Design review of a minibinder against the tail length tape-measure protein

Target, tail length tape-measure protein: MGNEPDNVTLARLEERLRNIFENQTRESGEREKMEESIKKLSESMGDLSTRLKRVEESITKSEPTIEEFITIKHKVAGAGIFGKWVWAGAGAIIGVLAAARREIFAWFAG

Starting binder, 76 residues: NEEEKELKKIEKLIKVAKKIAKQFSELGKQIKKVISEMESAGIDPEVVEEVKKTIKEQLAKLGKKDDRIVKKIANQ

The site was a long, helical surface, largely hydrophobic at target residues such as L48, L52, F69, I93, L97 and F108, with polar and charged groups at S44, R51, E56 and K73. The binder laid two helices along it, joined by a short loop. All structures and binding effects described here, however plausible, were computed rather than measured. Substitutions always refer to the binder, and each mutant was made from the running best.

1. In terms of predicted binding, L13A was an improvement over the starting design. In helix 1, the leucine had touched target T65, I66, F69 and I93, whereas alanine reached only F69. New contacts formed from binder I10, A17 and I73 to target F82, L97 and I66 respectively, although binder I69 left target I59 and binder K72 lost a salt bridge to target E63. Removing bulk may have let the helices settle more comfortably. This mutant became the running best.

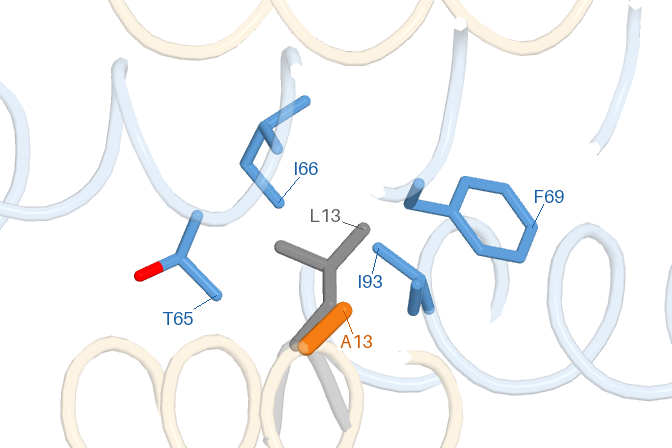
L13A, with the old side chain in gray, the new one in orange, and target T65, I66, F69 and I93 in blue. These views use one predicted model apiece and draw its polar contacts as dashes; the text goes by what most predictions agree on, which may be fewer bonds.

2. The E37N variant was predicted to bind the target about the same. Near the end of helix 1, asparagine gave up the glutamate's contact with target K40 but kept its hydrogen bond to target S44, suggesting that the negative charge was dispensable. The substitution was not kept.

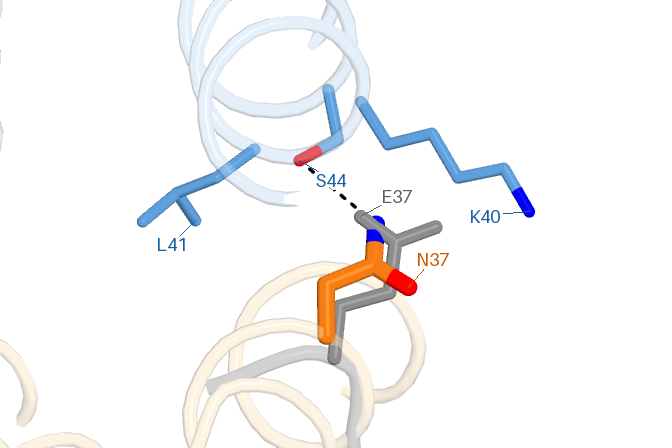
E37N beside target K40, L41 and S44.

3. Mutant E6A/Q76S was classed as affinity-enhancing in the prediction. Early in helix 1, alanine lost the glutamate's salt bridge to target K75 and its packing against target F82, and only grazed target I72. At the binder's C-terminus, serine kept the backbone hydrogen bond to target K73, added another hydrogen bond to that residue, and exchanged contact with target H74 for I70. Better anchoring of the tail could explain the gain, but neither substitution was tested alone. Both joined L13A in the running best.

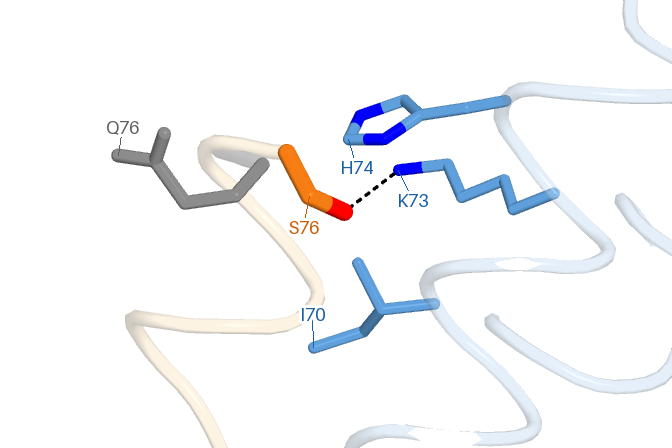
Q76S beside target I70, K73 and H74.

4. Following Q23N/E37N, the modelled complex showed essentially unchanged binding. Both shorter helix 1 side chains preserved their hydrogen bonds, N23 to target S58 and N37 to target S44. Binder N23 also reached target V55 and the backbone of R54, while N37 rested against target K40 and L41. The added contacts brought no evident benefit, and the pair was dropped.

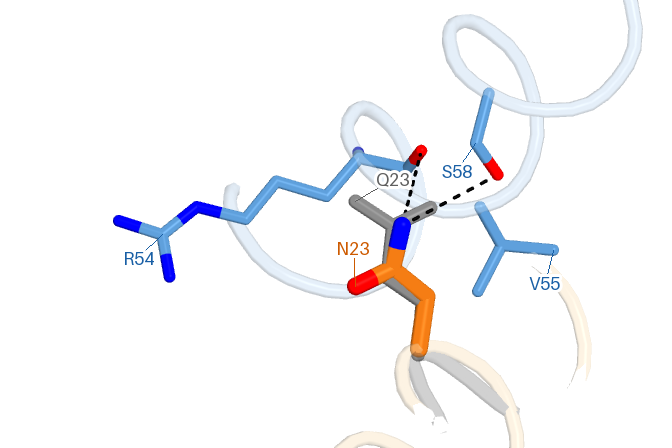
Q23N beside target R54, V55 and S58.

5. Against the target, the E50I/I69L form was predicted to perform on a par with the running best. In helix 2, I50 lost the glutamate's salt bridge to target R16 and found no lasting partner. Binder L69 stayed on target L97 and moved from target I66 to I59. Unless the effects cancelled, that salt bridge contributed little. Neither substitution was retained.

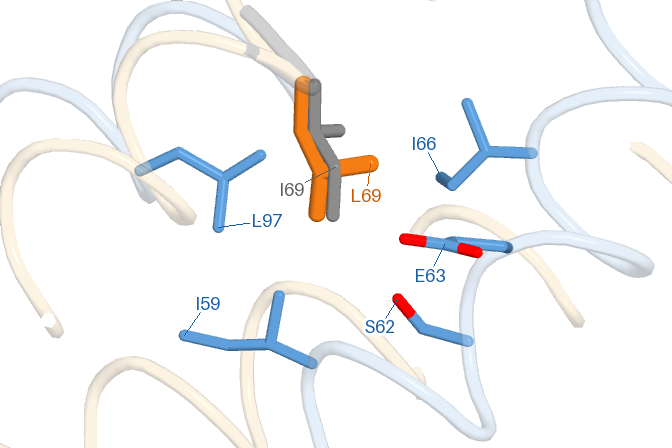
I69L among target I59, S62, E63, I66 and L97.

6. According to the model, I10A likely diminished binding. The helix 1 isoleucine had spanned target F69, I72 and V86, while alanine touched only F69. Binder I73 also lost its backbone hydrogen bond to target K73. Unlike position 13, one turn away, position 10 appeared to need bulk to cover its hydrophobic patch, and isoleucine stayed.

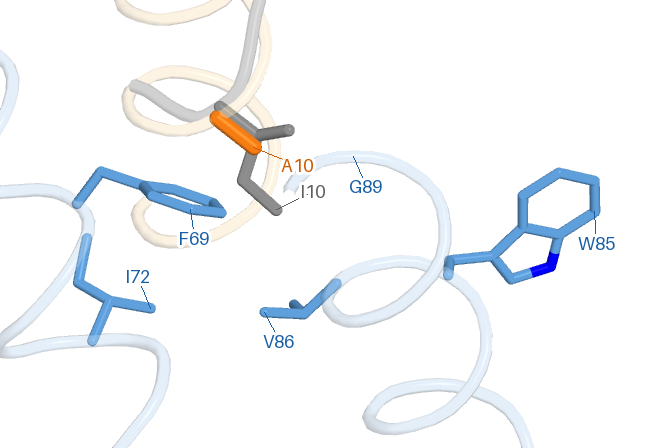
I10A among target F69, I72, W85, V86 and G89.

7. For computed binding, Q30S was neither a gain nor a loss relative to the running best. The helix 1 glutamine had bonded to the backbone of target S44 and lain against D47, L48 and R51. Serine instead formed hydrogen bonds with target D47 and the backbone of L48, so one polar arrangement apparently stood in for another. It was not carried forward.

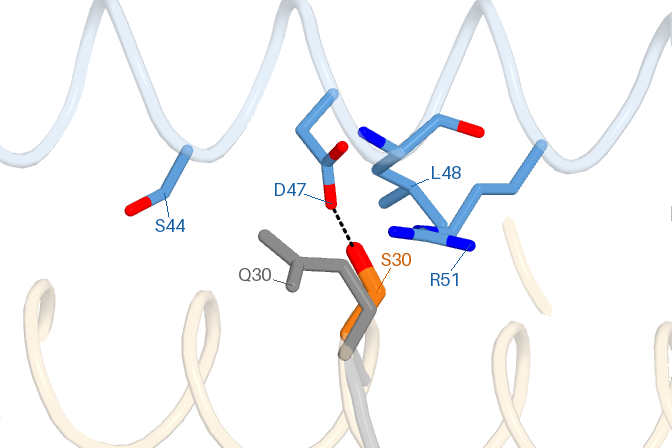
Q30S beside target S44, D47, L48 and R51.

8. As for the I14Y variant, its predicted binding was about the same. The helix 1 tyrosine kept the isoleucine's contacts with target A92 and I93 and touched V96 in place of G89. This surface seemed able to accommodate an aromatic ring without rewarding it, and the running best stood.

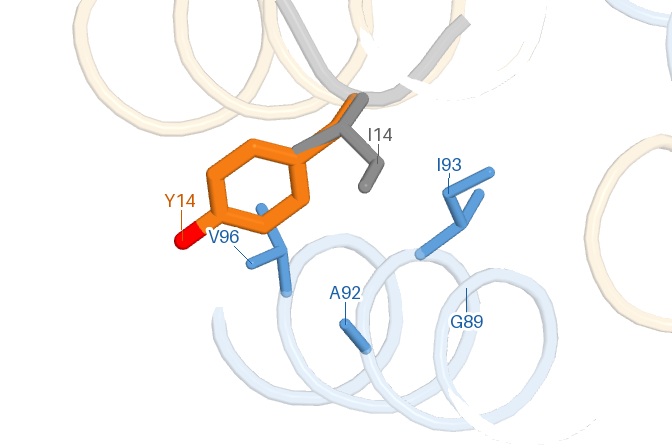
I14Y beside target G89, A92, I93 and V96.

9. The prediction classed K72S as affinity-neutral. Late in helix 2, serine gave up the lysine's salt bridge to target E67 and only brushed target I70. A new salt bridge appeared between binder K61 and target D6, so the original one was probably either minor or compensated for. Lysine was retained.

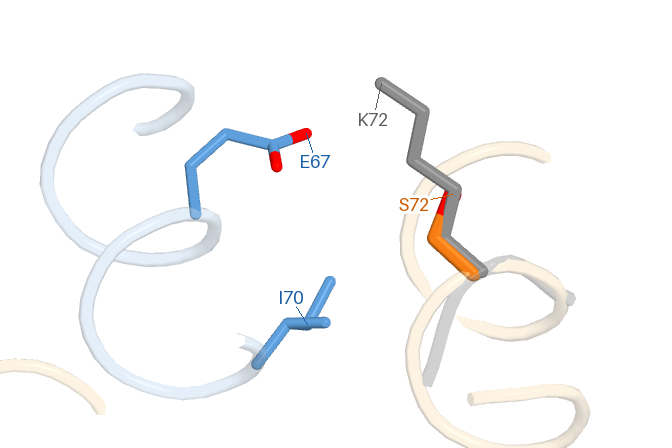
K72S beside target E67 and I70.

10. Following I69L alone, the complex showed unchanged binding in the model. Leucine again traded target I66 for I59 while holding L97, suggesting that either hydrophobic isomer suited the position. Distant contacts lapsed, including the salt bridge from binder E50 to target R16, with no apparent net cost. The substitution was set aside.

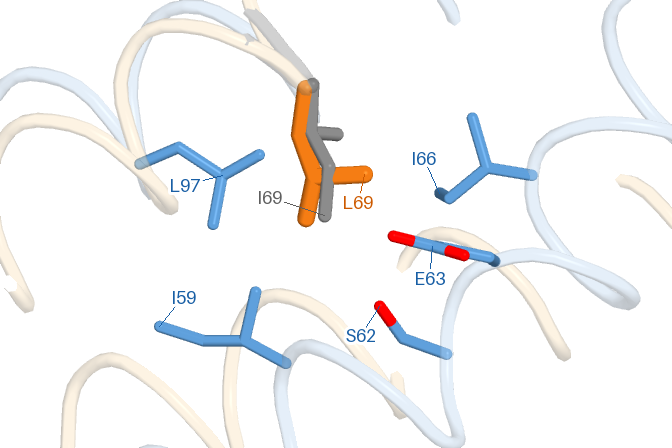
I69L with target I59, S62, E63, I66 and L97.

11. The I10V/K12Q form performed on a par with the running best in the prediction. Valine lost target V86 but held F69 and I72, and glutamine lay against target T65 as the lysine had. Set beside I10A, this suggested that a branched side chain reaching target I72 was enough at position 10. Neither substitution was adopted.

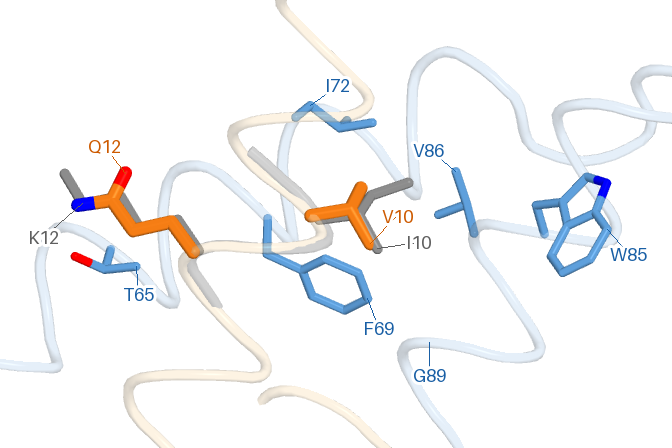
I10V/K12Q with target T65, F69, I72, W85, V86 and G89.

12. From what the model said, K12L/V34P likely had no effect on binding. Leucine preserved the contact with target T65. Proline kept the valine's contacts with target S44 and M45 but lost L48, and nearby binder Q30 let go of target S44, D47 and L48. Proline lacks the backbone hydrogen bond donor that a helix normally uses, and the contacts did not explain why it was tolerated in helix 1. The pair was not kept.

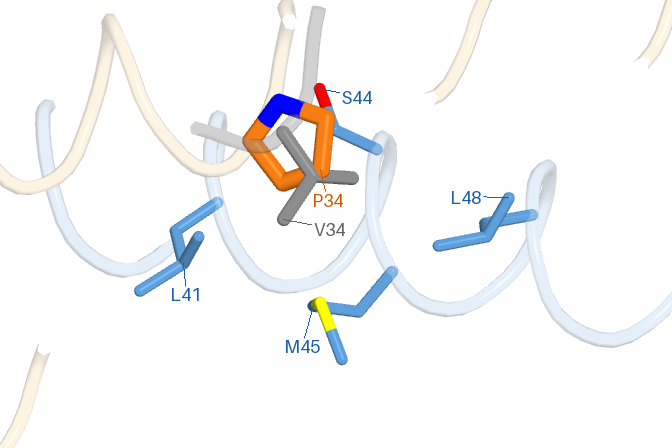
V34P beside target L41, S44, M45 and L48.

13. In terms of predicted binding, E37N, now made on the E6A/L13A/Q76S background, was neither a gain nor a loss. Asparagine once more preserved the hydrogen bond to target S44, and it also touched target L41. Helix 2 lost contacts with target L13, R16 and I20, hinting that this edge of the site mattered little. The running best was unchanged.

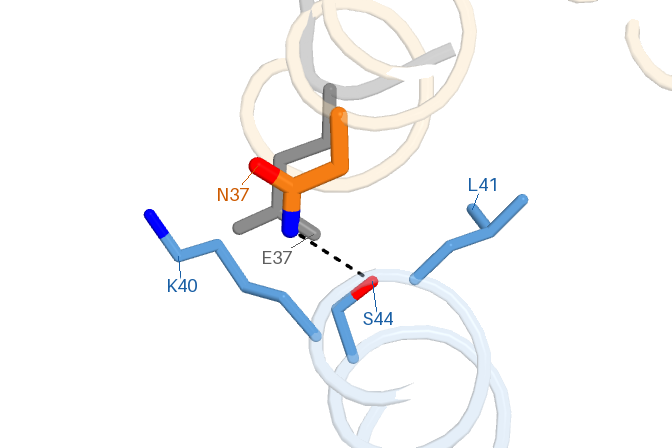
E37N with target K40, L41 and S44.

14. The M38Q/L62Y variant was predicted to bind the target far worse. In helix 1, glutamine still touched target L41, but offered that hydrophobic residue a polar amide in place of methionine. In helix 2, tyrosine kept target E56 and exchanged V55 for L52. Binder A17, Q23 and E26 lost their contacts with target L97, R54 and R51 respectively. A partly buried amide or an oversized ring could each have disturbed the fit, and the pairing left the cause unresolved. Both were discarded.

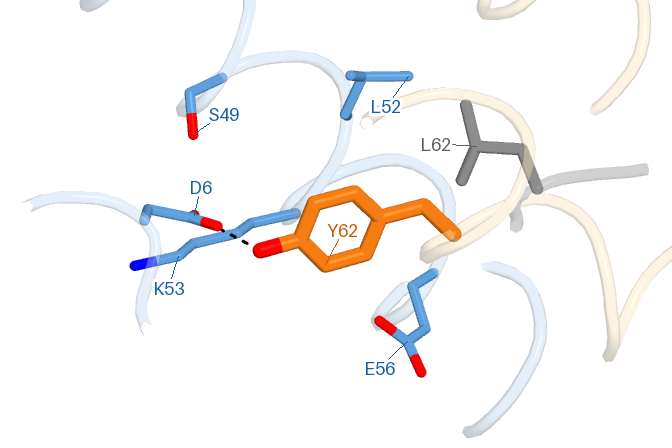
L62Y, with the old binder laid onto the new pose, among target D6, S49, L52, K53 and E56.

15. Mutant A17R/S76K was computed to be affinity-neutral. In helix 1, arginine kept the alanine's contacts with target I93 and L97, reached I66 and bonded to the backbone of I93. Its long aliphatic stem presumably suited these hydrophobic neighbours. The terminal lysine kept only the backbone hydrogen bond to target K73. A gain at one position might have masked a loss at the other, and neither substitution was carried forward.

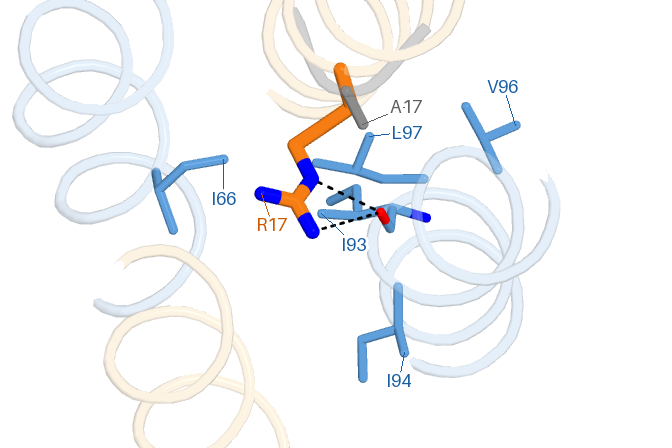
A17R among target I66, I93, I94, V96 and L97.

16. Following K72R, predicted binding was unchanged. Arginine preserved the salt bridge to target E67 and added contact with target I70. With lysine, serine and arginine all faring alike, binder position 72 looked permissive, and it was left as lysine.

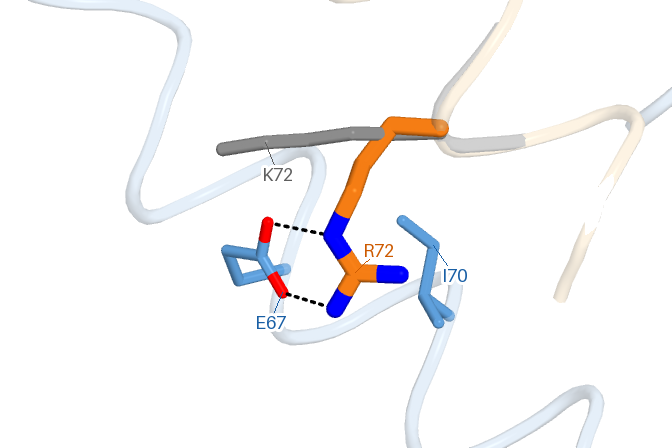
K72R beside target E67 and I70.

17. Against the target, the A13V/K52R form was expected to perform worse than the running best. Valine kept target F69 and regained T65 and I93, which the original leucine had also touched. In helix 2, the lysine had rested on target F108, whereas arginine only skimmed W107 and F108. Renewed crowding at position 13 would agree with the first mutant, although K52R could also have been responsible. The pair was rejected.

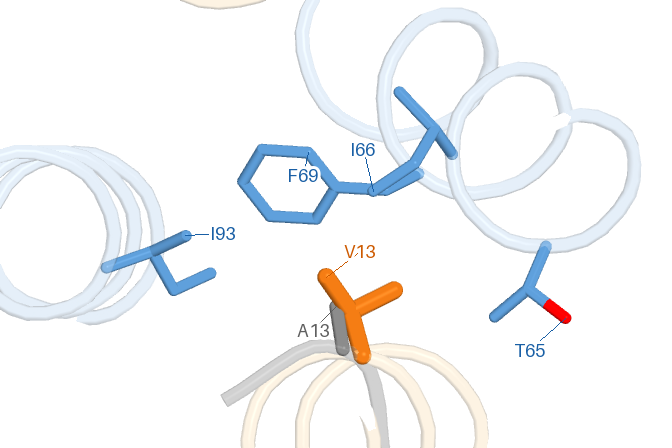
A13V beside target T65, I66, F69 and I93.

18. By the model's account, G28I/M38I likely diminished binding. In helix 1, I28 pressed against target E103 and I104, where glycine had scarcely reached I104, and I38 added target L17 to the existing L41 contact. Binder I31 and K52 both lost target F108, and binder Q23 lost target R54. Bulk at position 28 may have pushed the target helix away, or branching at 38 may have fitted poorly. Neither substitution was kept.

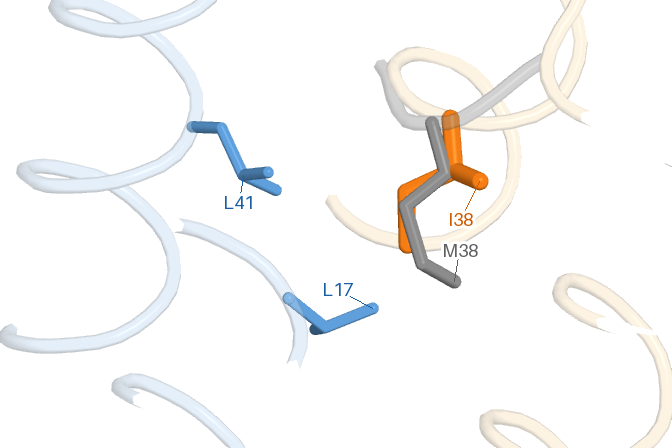
M38I beside target L17 and L41.

19. In terms of predicted binding, E37R was a large step backward from the running best. Arginine made no stable contact and lost the hydrogen bond to target S44 that both glutamate and asparagine had supplied. Binder Q23, E26 and K52 also parted from target R54, R51 and F108 respectively. Since removing the negative charge had been tolerated, the likelier causes were the missing bond, the added length or repulsion from nearby target K40. Glutamate stayed.

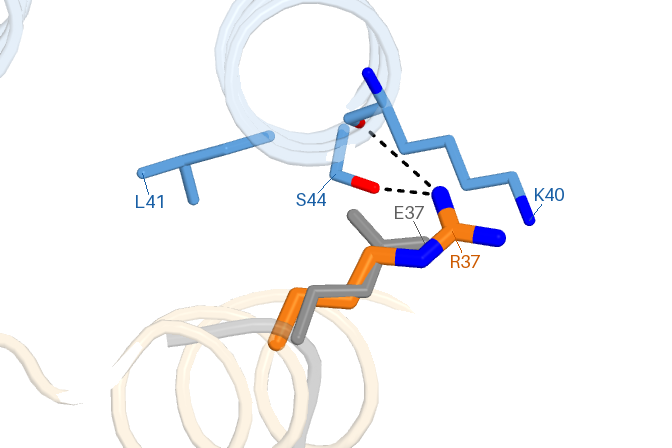
E37R beside target K40, L41 and S44.

The best design overall carried E6A/L13A/Q76S and was predicted to bind far better than the start, with a confidently modelled interface.

Final binder: NEEEKALKKIEKAIKVAKKIAKQFSELGKQIKKVISEMESAGIDPEVVEEVKKTIKEQLAKLGKKDDRIVKKIANS

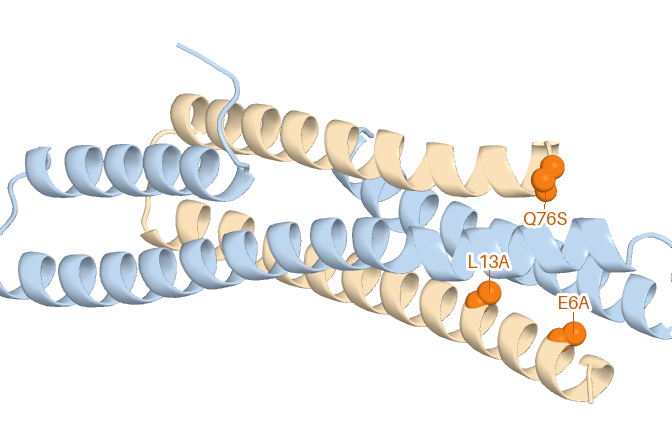
The whole final complex, with the target in pale blue, the binder in pale orange and the side chains that differ from the start as orange spheres.

For this target, the predictions favored a long hydrophobic face on both binder helices. Binder L7, I10, I14, I20, F24, L27 and I31 formed it on helix 1, and I55, L59, L62, I69, V70 and I73 on helix 2, though many of these were never varied. The clearest preferences were a branched hydrophobic residue at position 10, a small alanine at 13, and glutamate or asparagine at 37 to bond with target S44. Alanine at 6 and serine at 76 were favored as a pair. Binder positions 12, 14, 30, 69 and 72 accepted alternatives without gain, and the salt bridges to target R16 and E67 appeared dispensable.

The predictions argued against alanine at position 10 and strongly against arginine at 37. They also disfavored A13V/K52R, G28I/M38I and especially M38Q/L62Y, so keeping binder A13, G28, M38, K52 and L62 was the cautious reading. Added contacts alone were a poor guide, and the predictions favored side chains sized to the space the target left for them.